Designing a minibinder against ATP synthase subunit delta

The starting design is a 64-residue minibinder that rests its second and third helices on a helical face of ATP synthase subunit delta from Alphaproteobacteria. All structures and outcomes here are computed, and none rests on a binding measurement.

Target sequence: MVQNSQQINRSVVRYSNALYGISVEKDIQKRIYEESKELLSIFSKNNNFNTIFKSQLLNKKKQISVVSNLFSEKKEKKIQVSKDLLGLIMLLAKNSRLNILEGVLKRYLELHVSDNKEIEVKVSSVVKINDSLENNLKKILSNNGKLKVKIINLIDKDLLGGLIIQIGSNLIDTSIRTKLNTVKNAMKGAN

Starting binder: SLRELYDGMSKKQKRRMFRSLFAFNVEKFSNGVDESELTDEELEAFELFDEVVDDDYDEDEDDD

Backbone model:
Amino acid sequence: MVQNSQQINRSVVRYSNALYGISVEKDIQKRIYEESKELLSIFSKNNNFNTIFKSQLLNKKKQISVVSNLFSEKKEKKIQVSKDLLGLIMLLAKNSRLNILEGVLKRYLELHVSDNKEIEVKVSSVVKINDSLENNLKKILSNNGKLKVKIINLIDKDLLGGLIIQIGSNLIDTSIRTKLNTVKNAMKGAN
Amino acid sequence: SLRELYDGMSKKQKRRMFRSLFAFNVEKFSNGVDESELTDEELEAFELFDEVVDDDYDEDEDDD
Repeated sequence: MVQNSQQINRSVVRYSNALYGISVEKDIQKRIYEESKELLSIFSKNNNFNTIFKSQLLNKKKQISVVSNLFSEKKEKKIQVSKDLLGLIMLLAKNSRLNILEGVLKRYLELHVSDNKEIEVKVSSVVKINDSLENNLKKILSNNGKLKVKIINLIDKDLLGGLIIQIGSNLIDTSIRTKLNTVKNAMKGAN
Repeated sequence: SLRELYDGMSKKQKRRMFRSLFAFNVEKFSNGVDESELTDEELEAFELFDEVVDDDYDEDEDDD
């Protein structure tokens, strides 16, 4: 049966959430993340794979045959994937849903990035910030350890003084904005 | 029936059941188990998984 866009989106969400859930239970989130990135790279570089996996015209028998010929847990001139990811790919084939594999993997990557709750903070300063200031910034911005903060210090000799702090996403809430203002006020007159 | 049990579950129970069905199917098929090797109960669980994946479901984006 041909599925519409809303059914495909629901299927992608449910499969990716479940895959992420078992990856957390088995403590294999990073392994599945790296394998998903590799598979998506292969799909983008090879139009035959993209065409095969996006087609809704392959019957169940052909989908199972494709998966069996392309993937293996072992290095046997096939695409090597872990047992868990191989199980997912075969499950999709057995349910005639191989066409959603790319979407499931893409959403898994999004879930992995989001669940790590890492924010990138660019700090522009006239001179390199010392480790004490960097650690204080990480502590203030981490929201009691709930966020992993990556500081990127950029040197801008044209600054008149102080710091320019940039957060690379729209995930700023009011408590983070308040903490940033506190840091900015403490940095006044550093020059 | 298994479907009737599923339909009577809360959203939280349905989410847990779906993940359990997913994990079960992934494990079976990663080991090379063919559908013809499944018991009748296991085949029913496999078929239920595929039936309910398209149900109206809203676990995305929200915390549980």

Binder Phe18, Phe22, Phe29, Phe46 and Phe49 cover a largely nonpolar patch that includes target Tyr15, Ala18 and Leu91. Around it, acidic binder residues meet target lysines and arginines. Each trial mutates the current lead, the best binder so far, and is compared with it.

Problem. In helix 2 of the binder, Ser30 lies against target Lys83. What follows from mutating Ser30 to Gly?

Solution. The design is predicted to bind more tightly and becomes the current lead. Gly30 only grazes target Lys83, Leu86 and Gly87, so removing the side chain may let the helices settle together more comfortably.

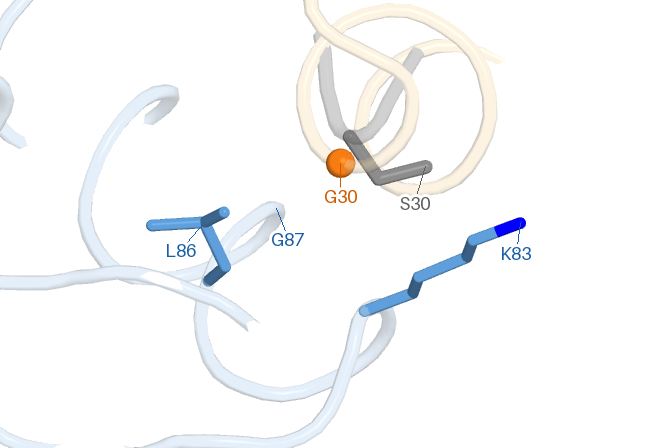
Ser30 to Gly near target Lys83, Leu86 and Gly87, with the old side chain gray, the new residue orange and target residues blue. Throughout, dashed lines are the polar contacts of just the one model drawn; the text follows the consensus of the predictions, so the two can differ.

Problem. Phe22, in helix 2, contacts target Tyr15, Ala18, Leu19, Ile22, Leu88 and Leu91. In the loops, Val33 brushes target Lys94 and Asp56 pairs with target Arg10. How do Phe22 to Leu, Val33 to Thr and Asp56 to Ser fare?

Solution. They come out behind in the prediction. Leu22 misses target Leu88 and Leu91, and Ser56 gives up the salt bridge, while Thr33 changes little. Either loss could be responsible.

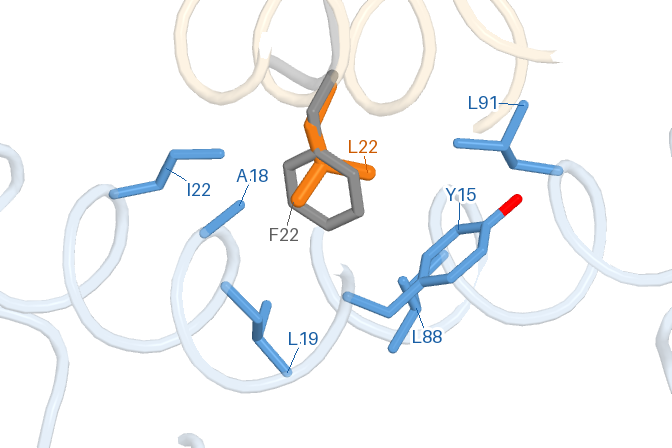
Phe22 to Leu among target Tyr15, Ala18, Leu19, Ile22, Leu88 and Leu91.

Problem. Phe46, in helix 3, rests on target Leu91, Lys94 and Asn95. What does Phe46 to Leu do?

Solution. The mutant is predicted to bind more weakly. Leu46 hardly reaches target Leu91 and Asn95, suggesting that the spot needs the ring's length and breadth.

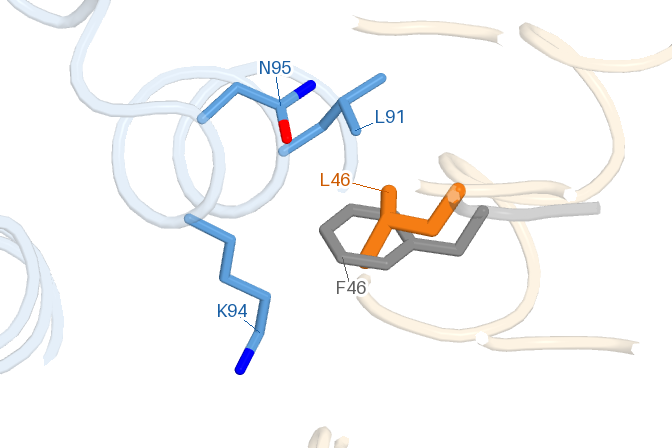
Phe46 to Leu beside target Leu91, Lys94 and Asn95.

Problem. Tyr6, in helix 1, has no stable contact in the current lead. In helix 3, Phe49 touches target Tyr15 and Leu91, while Asp50 meets target Asn95 and pairs with Arg97. What comes of Tyr6 to Thr, Phe49 to Val and Asp50 to Leu?

Solution. The prediction puts this trial behind. Thr6 stays unengaged, Val49 only skims target Leu91, and Leu50 cannot form the salt bridge. Lost packing and lost charge are both plausible causes.

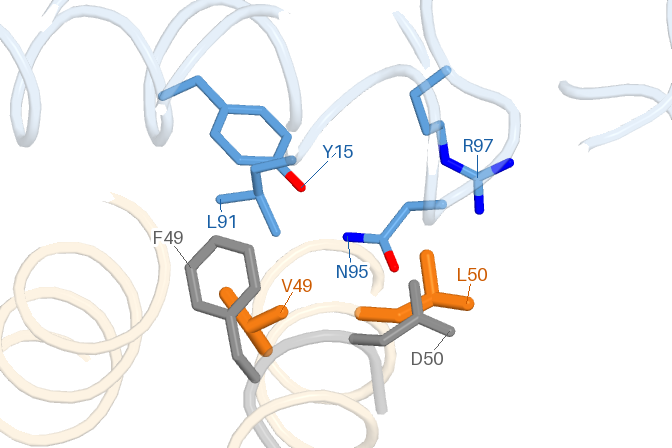
Asp50 to Leu and Phe49 to Val near target Tyr15, Leu91, Asn95 and Arg97.

Problem. Asp55, in the binder's acidic tail, grazes target Arg14. How does Asp55 to Glu compare?

Solution. Predicted binding is about the same, and the current lead stays. Glu55 keeps the charge and only brushes target Arg10 and Arg14.

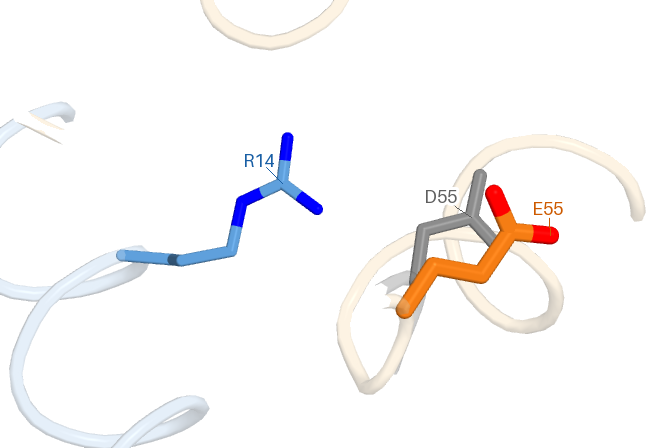
Asp55 to Glu beside target Arg14.

Problem. Val26, in helix 2, sits on target Asp84 and Gly87, with Gly30 lightly touching nearby. Tail residue Tyr57 lies on target Arg14 and hydrogen-bonds to it. What happens with Val26 to Trp, Gly30 to Ser and Tyr57 to Asp?

Solution. This combination is expected to bind more weakly. Trp26 reaches further, to target Leu19, Ile22 and Leu88, but binder Phe22 and Phe46 each lose some packing, perhaps displaced by its bulk. Asp57 nearly leaves target Arg14, and Ser30 undoes the earlier gain, so the blame cannot be assigned.

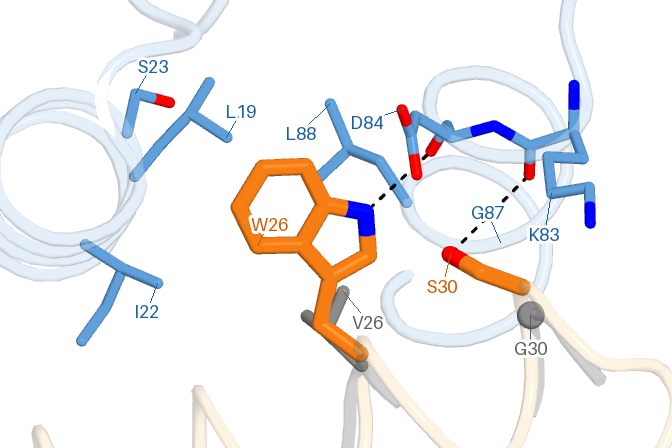
Val26 to Trp and Gly30 to Ser near target Leu19, Ile22, Lys83, Asp84, Gly87 and Leu88.

Problem. Asn25, in helix 2, touches target Leu91, Phe49 spans target Tyr15 and Leu91, and Asp55 grazes target Arg14. How do Asn25 to Leu, Phe49 to Met and Asp55 to Glu fare?

Solution. They come out ahead in the prediction, and all three carry forward into the current lead. Leu25 and Met49 keep their predecessors' partners, and Glu55 makes a backbone hydrogen bond with target Arg10. Leucine probably suits the nonpolar surface better than an amide, and flexible methionine may fit more easily, though neither is tested alone.

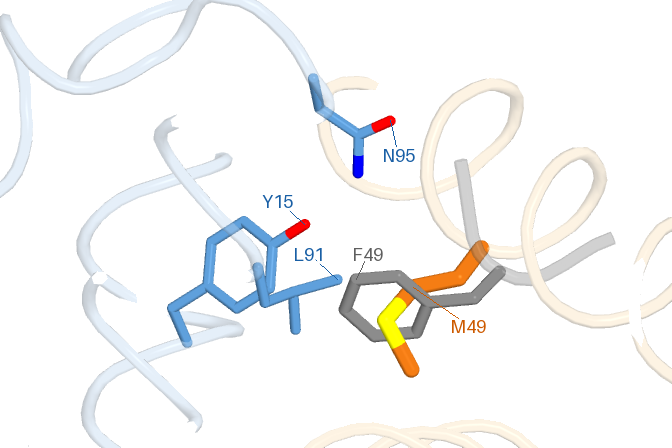
Phe49 to Met beside target Tyr15, Leu91 and Asn95.

Problem. Phe18, in helix 2, covers target Arg14, Tyr15 and Ala18. What is the effect of Phe18 to Val?

Solution. The design is predicted to bind more weakly. Val18 holds no lasting contact, apparently too short to reach. Binder Arg19 also loses its salt bridge to target Glu25, and binder Phe22 loses some packing.

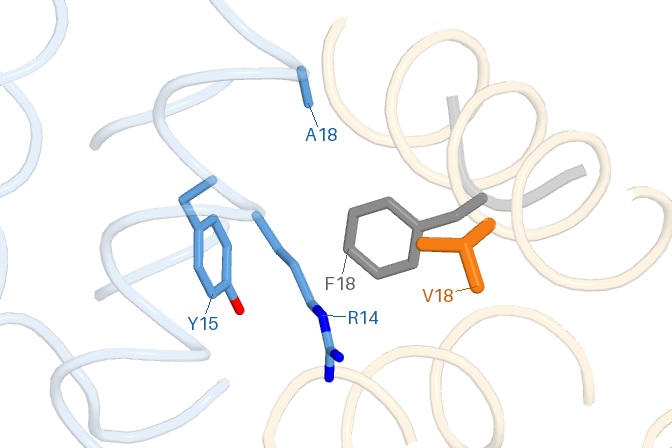
Phe18 to Val near target Arg14, Tyr15 and Ala18.

Problem. Loop residue Glu35 pairs with target Lys60 and Lys94, Asp50 engages target Asn95 and Arg97, and Tyr57 lies on target Arg14. What results from Glu35 to Asp, Asp50 to Asn and Tyr57 to Phe?

Solution. The prediction comes out roughly level, so none is kept. Asp35 retains both salt bridges and Phe57 the packing. Asn50 keeps the backbone hydrogen bond to target Arg97 and trades the salt bridge for a hydrogen bond to Asn95, which may compensate.

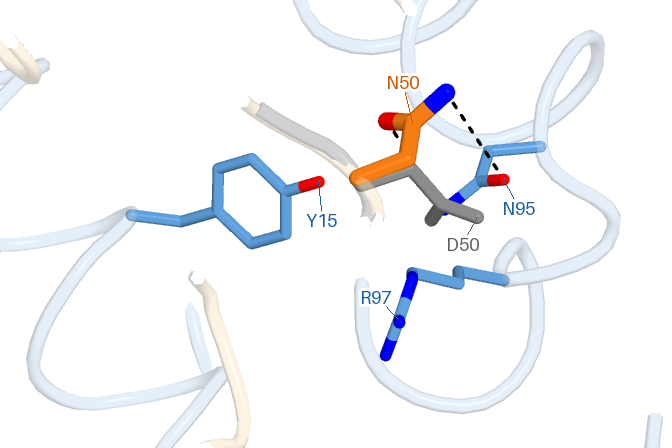
Asp50 to Asn near target Tyr15, Asn95 and Arg97.

Problem. Asn31, in helix 2, hydrogen-bonds to target Lys83, while Phe18 covers target Arg14, Tyr15 and Ala18, and Asp50 engages target Asn95 and Arg97. How do Phe18 to Leu, Asn31 to Ala and Asp50 to Glu perform?

Solution. They fall behind in the prediction. Leu18 and Ala31 make no stable contact, and Glu50 loses target Arg97 despite keeping its charge. The pattern at position 18 echoes valine, though any of these losses could matter.

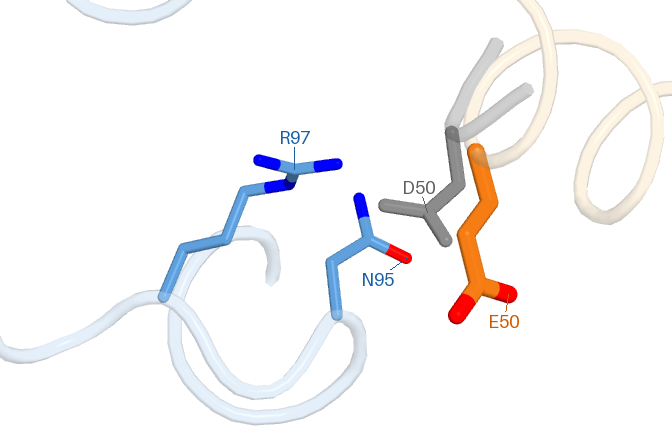
Asp50 to Glu beside target Asn95 and Arg97.

Problem. Phe18 and Phe22 fill the patch around target Tyr15 and Ala18, and Glu55 has a backbone hydrogen bond with target Arg10. What about Phe18 to Gly, Phe22 to Leu and Glu55 to Asp?

Solution. This design is predicted to bind more weakly. Gly18 loses contact, Leu22 reaches only target Arg14, Tyr15 and Ala18, and Asp55 bonds to target Arg14 instead. Removing both rings probably leaves the patch underfilled.

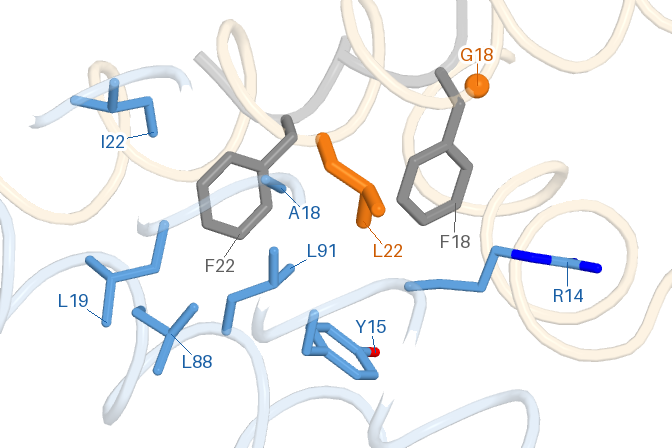
Phe22 to Leu and Phe18 to Gly among target Arg14, Tyr15, Ala18, Leu19, Ile22, Leu88 and Leu91.

Problem. In the current lead, Tyr6 hydrogen-bonds to target Arg14. Where does Tyr6 to Trp land?

Solution. It is about even in the prediction and is not adopted. Trp6 has no persistent contact, so that bond seems dispensable.

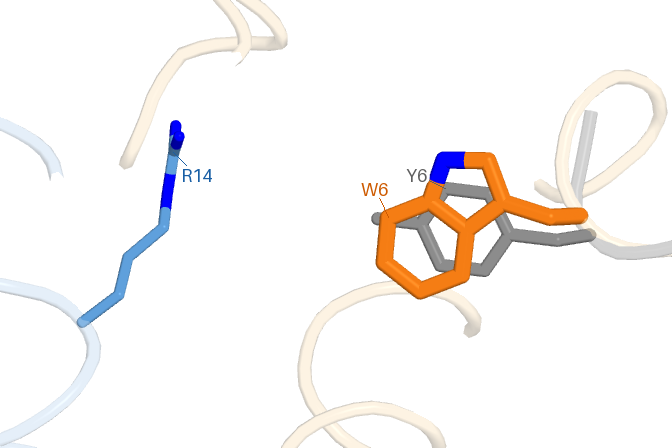
Tyr6 to Trp near target Arg14.

Problem. Binder Lys14, in helix 2, only brushes target Arg14. What follows from Lys14 to Glu?

Solution. The mutant is predicted to bind much more weakly. Glu14 makes no stable contact, while binder Glu35 loses target Lys94 and binder Met49 loses target Leu91. The local contacts do not explain so large a drop; charge reversal might disturb the already acidic binder's own fold.

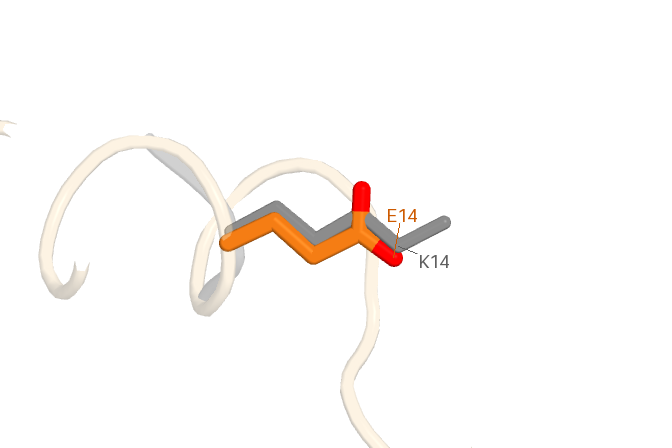
Binder Lys14 to Glu, with no target residue near enough to be drawn.

Problem. Loop residue Asp34 pairs with target Lys94, Phe46 rests on target Leu91, Lys94 and Asn95, and Met49 spans target Tyr15 and Leu91. How do Asp34 to Glu, Phe46 to Lys and Met49 to Phe compare?

Solution. They come out behind in the prediction. Glu34 loses the salt bridge, Lys46 keeps only a hydrogen bond to target Asn95, and Phe49 retains both partners. Losing the ring at 46 likely contributes, given the leucine trial.

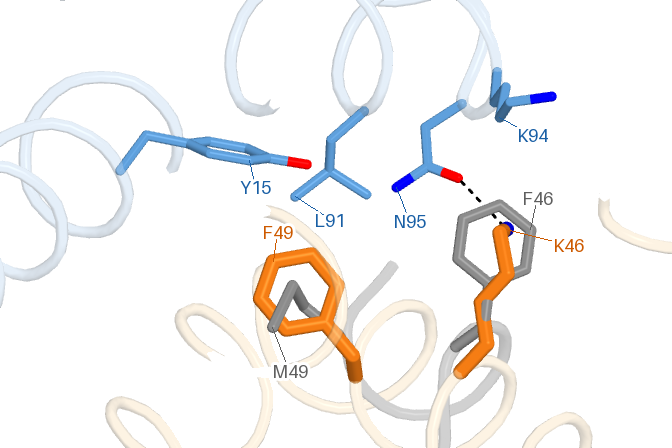
Met49 to Phe and Phe46 to Lys near target Tyr15, Leu91, Lys94 and Asn95.

Problem. Phe29, in helix 2, lies across target Met90, Leu91 and Lys94, while Tyr6 bonds to target Arg14 and Glu55 to target Arg10. What comes of Tyr6 to Asp, Phe29 to Ile and Glu55 to Trp?

Solution. The prediction places them far behind. Asp6 makes no lasting contact, and binder Asp34 loses target Lys94. Yet Ile29 keeps its partners and adds target Gly87, and Trp55 makes a backbone hydrogen bond with target Arg14. These contacts leave the size of the drop unexplained.

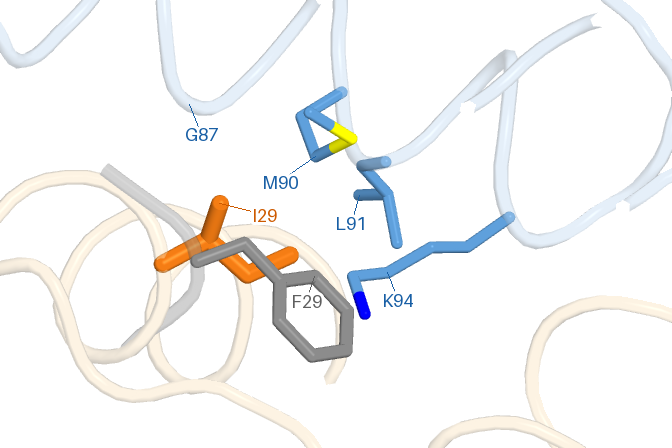
Phe29 to Ile beside target Gly87, Met90, Leu91 and Lys94.

Problem. Binder Lys14 brushes target Arg14, Tyr57 lies on that same arginine, and Val26 sits on target Asp84 and Gly87. How do Lys14 to Glu, Val26 to Gly and Tyr57 to Glu fare?

Solution. The design is predicted to bind much more weakly. Glu57 gains a salt bridge to target Arg14, but Gly26 barely meets target Gly87 and Glu14 has no stable contact. Lys14 to Glu causes a large drop alone and may account for this one.

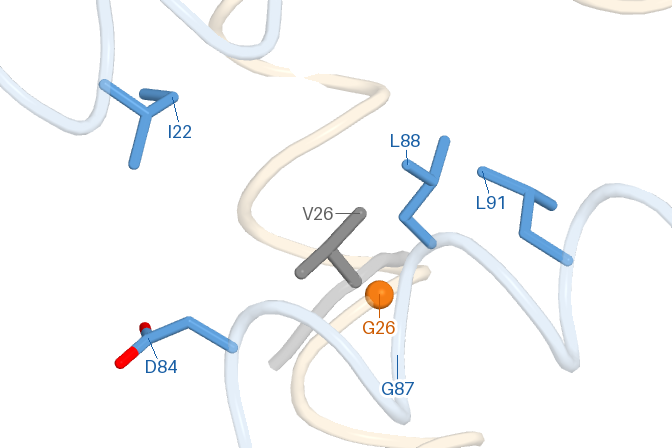
Val26 to Gly near target Ile22, Asp84, Gly87, Leu88 and Leu91.

The best design overall carries Asn25 to Leu, Ser30 to Gly, Phe49 to Met and Asp55 to Glu. It comes out far ahead of the start in the prediction, with a confidently modelled interface.

Final binder: SLRELYDGMSKKQKRRMFRSLFAFLVEKFGNGVDESELTDEELEAFELMDEVVDEDYDEDEDDD

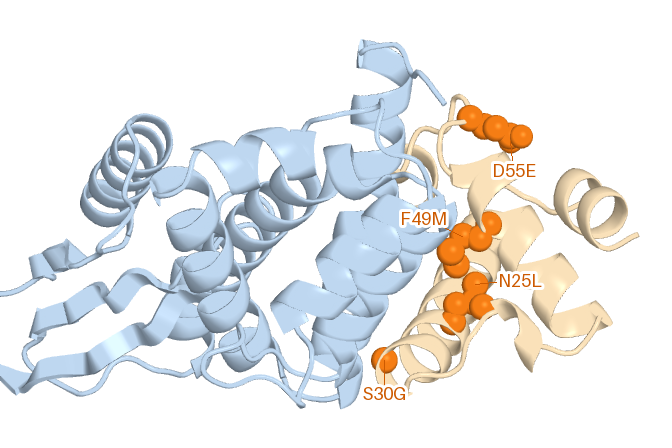
The final complex, with the target pale blue, the binder pale orange and side chains that differ from the start as orange spheres.

The predictions favor a well-filled nonpolar patch around target Tyr15, Ala18 and Leu91. The clearest evidence supports large rings at binder positions 18 and 46, and glycine at 30, facing target Gly87. Combined mutations suggest keeping Phe22, Phe29 and a modest valine at 26, with flexible nonpolar side chains such as Leu25 and Met49 against target Leu91.

At the rim, the favored design sets acidic residues at binder positions 34, 35, 50 and 54 against target Lys60, Lys94 and Arg97, and binder Arg19 against target Glu25. Conservative swaps appear tolerated at binder positions 6, 35, 55 and 57, as does asparagine at 50. The predictions argue against shrinking the central rings, and strongly against replacing binder Lys14 with glutamate, however little it touches the target.